# Varying an antibody Fv against HypA

The target is the bacterial hydrogenase maturation factor HypA: MHEVSLMENTLNIALDCASAQNASKIHRLKMRVGDLSGVVPDALEFAFDVVTRGTIAEGAKFEIERVPVVCHCSTCDRNFEPIDLFYECPHCHQLTYQIQSGQEIELTSLEVS

The starting Fv, with heavy (HC) and light (LC) chains each numbered sequentially: VH: QVQLVQSGAEVKKPGSSVKVSCKASGYTFTDYYISWVRQAPGQGLEYLGIIDTEADFANYNEKFKGRVTITADKSTSTAYMELSSLRSEDTAVYYCARGGDEEDGNPFDLGVWGQGTMVTVSS VL: DVVMTQSPLSLPVTLGQPASISCRSSQSLLKSNGYTSLYWFQQRPGQSPRRLIYKASNRASGVPDRFSGSGSGTDFTLKISRVEAEDVGVYYCMQSLRRSATFGQGTKLEIK

Folding the sequences together gives this model.
């Protein structure tokens, strides 16, 4: 699945960071993953276990923070969490696709020694 | 018509190997995961392992590590499970099941099941 | 090693009455991704298992609404609001934390 390719790229970044710090082990890796990113968290966790075999990240804790979809209504100048695919402002009922969060795919922390 | 059709029943001697096939139809084989689960007669369900059919990566239950090999053939849309060094306690019905569907993206979920393959290990 | 414990193991029920099956895990099934990795399956006599409930409380497509799942953390329940003859079989809970999947022992539902 494409989560394997995503994890391979993320691991390469993590390994480069660890190497730059002369680390011999990665203990923990955290990512923020948006609900609109197209990434399935459970599949990404499976991919982590597969991709990290034989690396200094093998056996590391992998943590995902899910990031909810938040939209902005420019008419009301306020944010809201849409409840379905319509992205309708609950105050003025205008449709908006001004997405403030929910598309994230970010490596946010790395614990090494 | 999403369907998983497994190979027929097998009778094996202790110490031999068995390879069970699981042919997928009615969907894109490489978009989903295949897991293997077994059930000894009158007993509960026991998880064996899982394969990402596109990336060709498998993960196994630690209990069976070294005896179980799970593979996939993309050209025939068929997954395989091979169990080696068979013992009498390996007598069971072996199921394949599909995970990672649109309702629940979890690879380990088991949304569609094959009909099962009886493997009998006896001297 | 996550241990899944079901109770009761045998559940005789009168047709039309409710049934309740408990599943307990040795550790929390709430993942850091916010999902609870608890599943329920039904196996009718002589058939393959089928999915009833995913992620603790979501009913799978084609499953009658008399089936419901609830619970969190380590304690989970499958309920059948009115047992029908076709509900005879064995019910399994399953955990699927990141590295493995483990089933409970099963609960055999029978009509009294």

All structures and binding outcomes here are computed predictions, not measurements.

## Candidate 1: HC E54H

HC Glu54, in CDR-H2, only grazes HypA Met1. For the E54H variant, binding probably deteriorates, so the starting design remains the template. The complex cannot be modelled with confidence, though an acid may suit the target's nearby amino terminus better than histidine does.

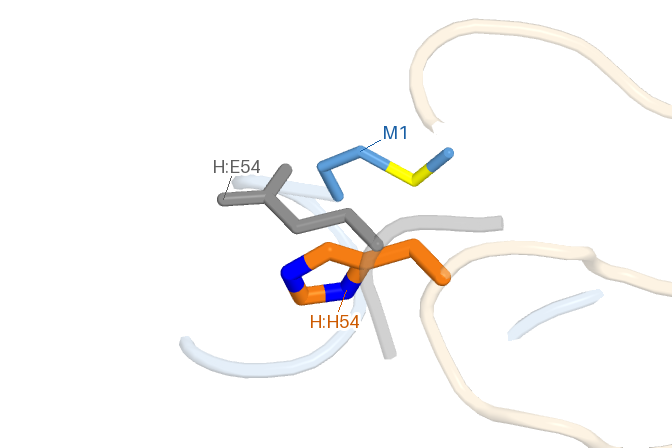
HC E54H beside HypA Met1, with the old side chain gray, the new one orange and the target blue. Dashes in these pictures mark polar contacts in a single prediction; the text goes by what most predictions agree on, which may be fewer bonds.

## Candidate 2: LC R98N

LC Arg98, in CDR-L3, lies against HypA Glu45 and forms a salt bridge with Asp49. With R98N applied, binding is presumably maintained, and the template is kept. Asparagine makes no lasting contact with the target, which suggests that this salt bridge contributes little overall.

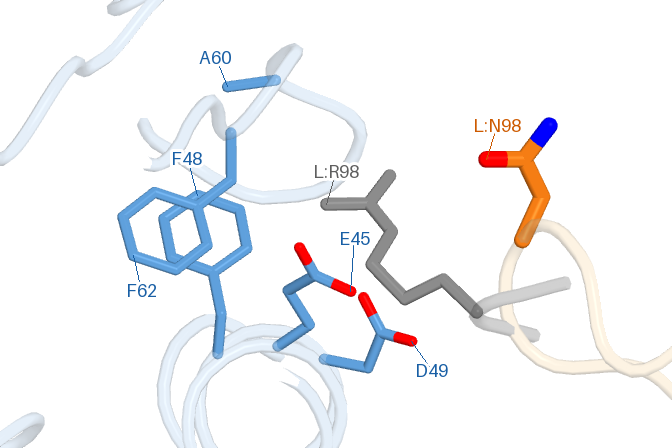
LC R98N with HypA Glu45, Phe48 and Asp49.

## Candidate 3: HC Y33F

HC Tyr33, in CDR-H1, rests against HypA Met1 and Phe46. The prediction classifies Y33F as strongly affinity-reducing, and tyrosine stays. No reliable binding arrangement emerges. Only a hydroxyl is removed, so that group appears important, although the contacts do not show why.

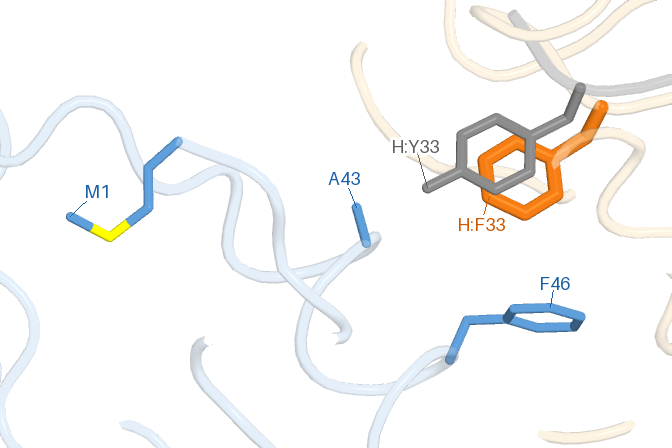
HC Y33F with HypA Met1, Ala43 and Phe46.

## Candidate 4: HC F57A

HC Phe57, in CDR-H2, touches Val50 on a HypA helix. The F57A mutant is expected to bind more tightly than the template, and it becomes the new template. Alanine still reaches Val50, so the ring may be more bulk than this spot comfortably holds.

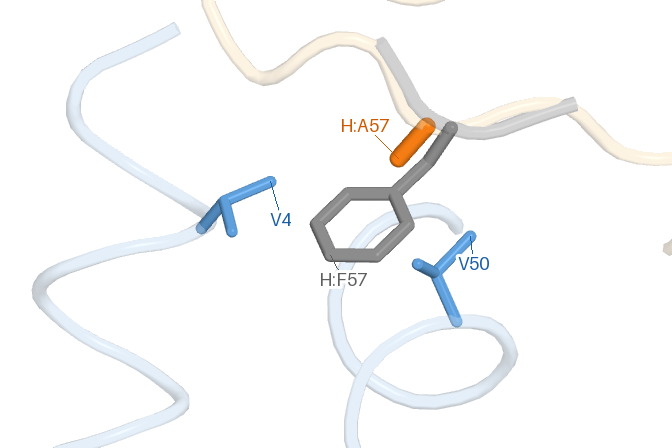
HC F57A with HypA Val4 and Val50.

## Candidate 5: HC N59D

HC Asn59, in CDR-H2, contacts HypA Phe46 and hydrogen-bonds to Arg53. In summary, N59D is a predicted improvement, and it joins the template.

Aspartate forms a salt bridge with Arg53 in place of those contacts. Meanwhile, LC Arg99 loses its salt bridge to HypA Asp49 and sits near the similarly charged Arg53. The new charge pair, made with a side chain of almost unchanged size, apparently outweighs these costs.

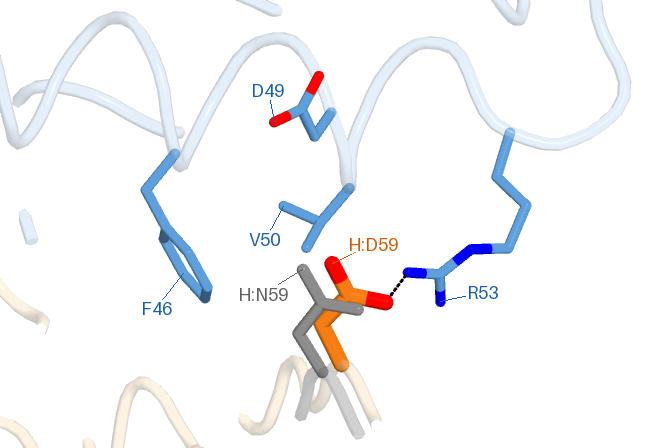
HC N59D with HypA Phe46, Asp49 and Arg53.

## Candidate 6: HC D52F

In this template, HC Asp52 of CDR-H2 touches HypA Met1 and Phe46 and hydrogen-bonds to the Met1 backbone. For the D52F variant, binding probably deteriorates sharply, and the mutation is dropped.

Phenylalanine meets HypA His2, Val4 and Phe46 but cannot form that hydrogen bond. HC Tyr33 and Glu54 also lose Met1, and HC Ala55 loses Val4. The ring likely displaces the target's amino terminus, a loss its own contacts cannot repay.

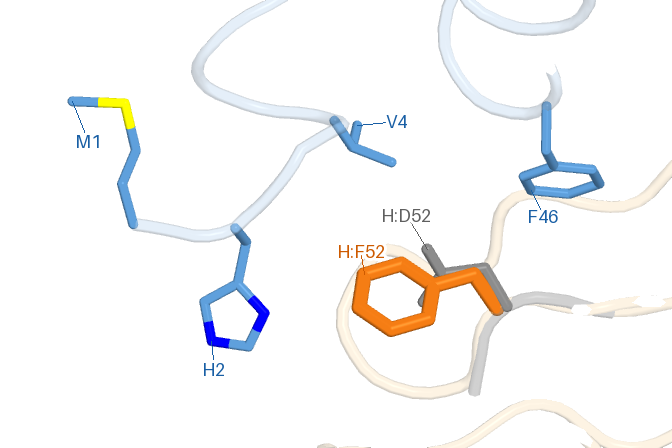
HC D52F with HypA Met1, His2, Val4 and Phe46.

## Candidate 7: HC Y33F

Y33F returns, now on the HC F57A+N59D template, where Tyr33 still contacts HypA Met1 and Phe46. With it applied, binding is presumably reduced, and the template is unchanged. Phenylalanine keeps both partners, so the contacts leave the decline unexplained. Still, losses in two backgrounds strengthen the case for the hydroxyl.

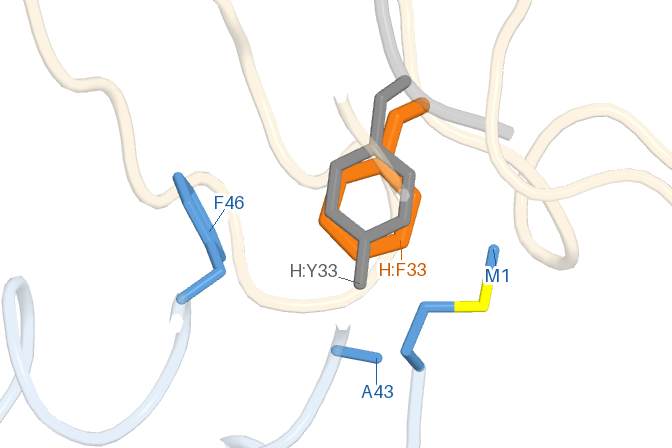
HC Y33F among HypA Met1, Ala43 and Phe46.

## Candidate 8: HC E54D

HC Glu54 now hydrogen-bonds to the backbone of HypA Met1. E54D is computed to be affinity-neutral and is not carried forward. Aspartate preserves the bond and also nestles against Met1. Taken with the histidine result, this suggests that an acidic group matters more here than side-chain length.

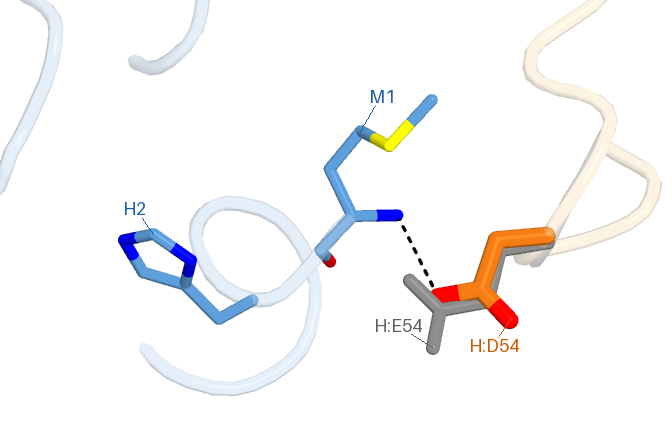
HC E54D with HypA Met1 and His2.

## Candidate 9: LC K31R

LC Lys31, in CDR-L1, forms salt bridges with HypA Asp42 and Glu45. The K31R mutant is expected to bind less tightly than the template, so lysine stays.

Arginine retains both bridges, but other contacts shift. LC Tyr35 gains a hydrogen bond to HypA Arg66 and leaves Pro41, while HC Asp52 parts from HypA Phe46. Accommodating the broader guanidinium group may disturb the surrounding fit.

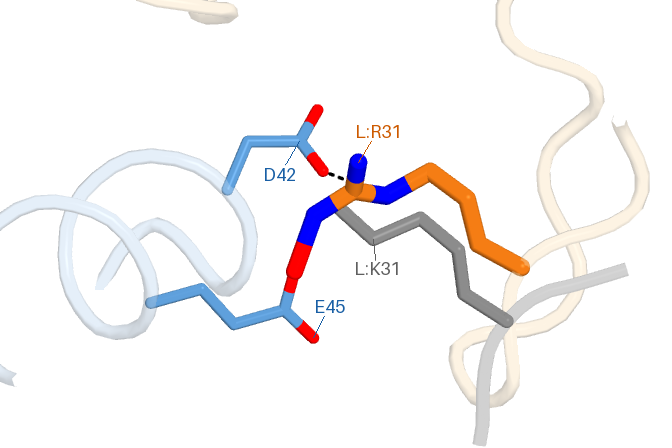
LC K31R with HypA Asp42 and Glu45.

## Candidate 10: LC Y35F

LC Tyr35, in CDR-L1, leans on HypA Pro41 and Arg66. Y35F amounts to a neutral change in predicted binding, and the template stands. Phenylalanine makes the same contacts, implying that the hydroxyl is dispensable here, unlike that of HC Tyr33.

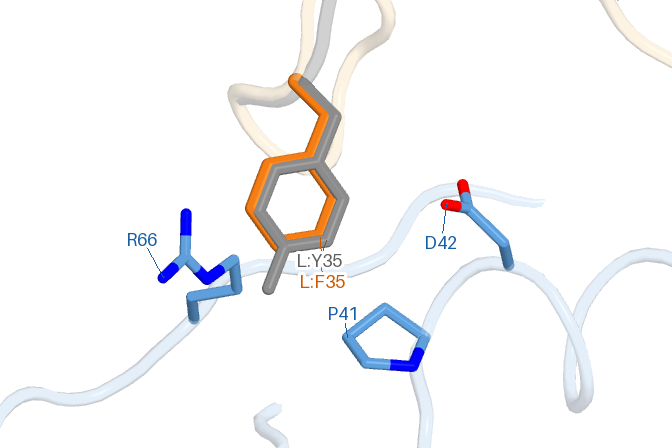
LC Y35F with HypA Pro41, Asp42 and Arg66.

## Candidate 11: HC I50M

HC Ile50, in CDR-H2, sits against HypA Phe46. For the I50M variant, binding probably deteriorates severely, and isoleucine is retained. The placement of the Fv is too uncertain to read contacts from. Methionine is also hydrophobic but longer and more flexible, so isoleucine's compact, branched shape may be what counts.

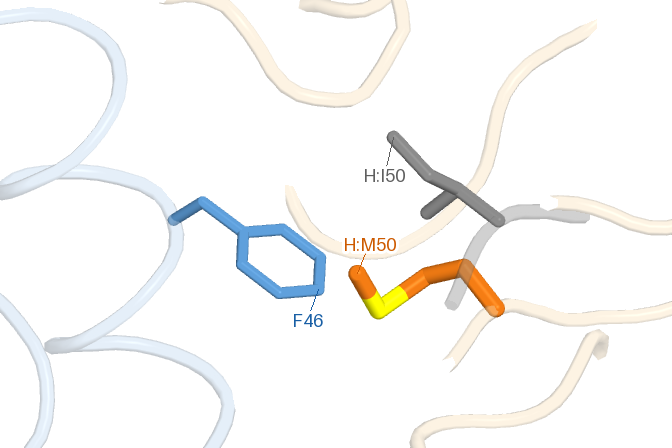
HC I50M beside HypA Phe46.

## Candidate 12: HC I50D

The same HC Ile50, next to HypA Phe46, now becomes aspartate. With I50D applied, binding is presumably much reduced, and the template is kept. Again there is no dependable model of the complex. Burying a carboxylate against an aromatic ring would likely sacrifice both hydration and hydrophobic contact.

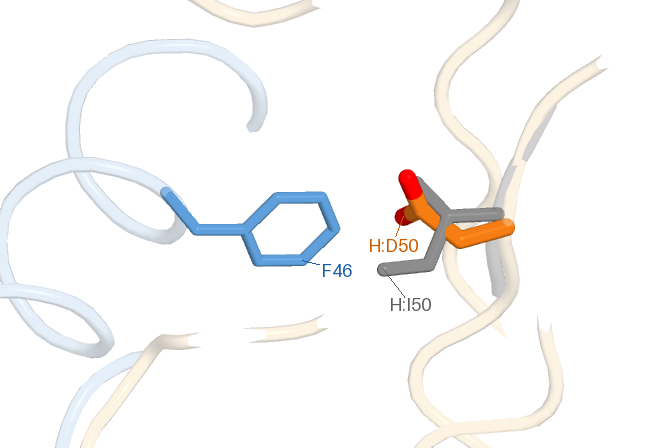
HC I50D beside HypA Phe46, with the variant superimposed on the earlier design's pose.

## Candidate 13: LC N33Y

LC Asn33, in CDR-L1, touches HypA Pro41 and Ile64 and hydrogen-bonds to Asp42 and Glu45. The prediction classifies N33Y as affinity-enhancing, and it enters the template.

Tyrosine keeps those interactions, adds packing against HypA Asp42 and Arg66, and makes a backbone hydrogen bond to Arg66. LC Arg98 also settles against HypA Glu45. The gain plausibly comes from covering more surface without giving up polar partners.

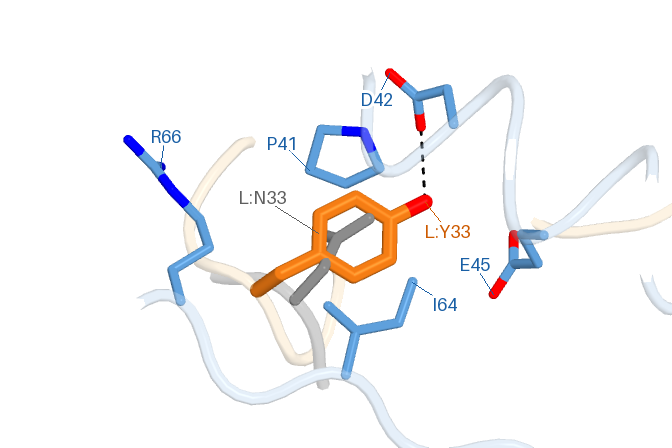
LC N33Y with HypA Pro41, Asp42, Glu45, Ile64 and Arg66.

## Candidate 14: HC Y33L

HC Tyr33, still against HypA Met1 and Phe46, becomes leucine. The Y33L mutant is expected to bind far less tightly than the template and is set aside. It yields no trustworthy bound structure. Together with the phenylalanine results, this suggests that hydrophobicity alone cannot replace tyrosine's hydroxyl-bearing ring.

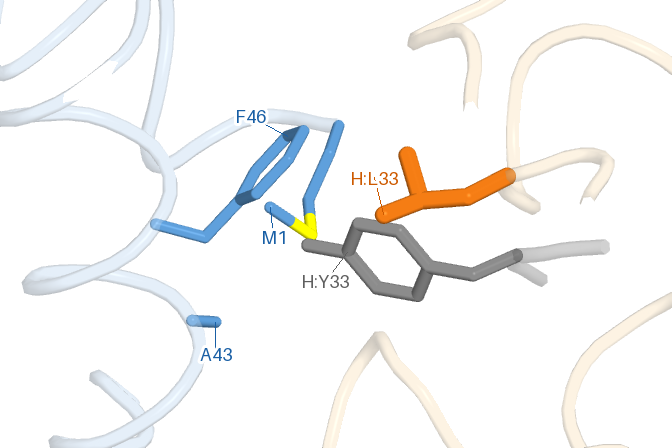
HC Y33L with HypA Met1, Ala43 and Phe46.

## What HypA wants from a binder

The best design is candidate 13, carrying HC F57A+N59D and LC N33Y, with far better predicted binding than the start: VH: QVQLVQSGAEVKKPGSSVKVSCKASGYTFTDYYISWVRQAPGQGLEYLGIIDTEADAADYNEKFKGRVTITADKSTSTAYMELSSLRSEDTAVYYCARGGDEEDGNPFDLGVWGQGTMVTVSS VL: DVVMTQSPLSLPVTLGQPASISCRSSQSLLKSYGYTSLYWFQQRPGQSPRRLIYKASNRASGVPDRFSGSGSGTDFTLKISRVEAEDVGVYYCMQSLRRSATFGQGTKLEIK

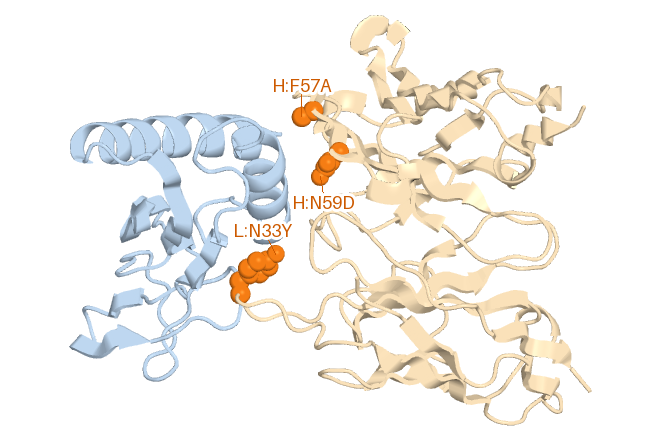
The final complex, with HypA pale blue, the Fv pale orange and side chains that differ from the start as orange spheres.

The final interface is modelled with moderate confidence. Around HypA Phe46, the predictions favor tyrosine at HC 33 and branched, hydrophobic isoleucine at HC 50, alongside the untested HC Pro107 and Phe108. At HypA Met1, they favor hydrogen bonds from aspartate at HC 52 and either acid at HC 54. They also prefer a small residue at HC 57, facing HypA Val50, and aspartate at HC 59, facing HypA Arg53.

On the light chain, the predictions favor lysine at LC 31 and tyrosine at LC 33, both engaging HypA Asp42 and Glu45. LC Arg98 and the hydroxyl of LC Tyr35 appear less important where tested.

The changes to avoid, by these predictions, are a bulky ring at HC 52, histidine at HC 54 and a negative charge at HC 50, along with leucine at HC 33 and the seemingly conservative HC Y33F, HC I50M and LC K31R.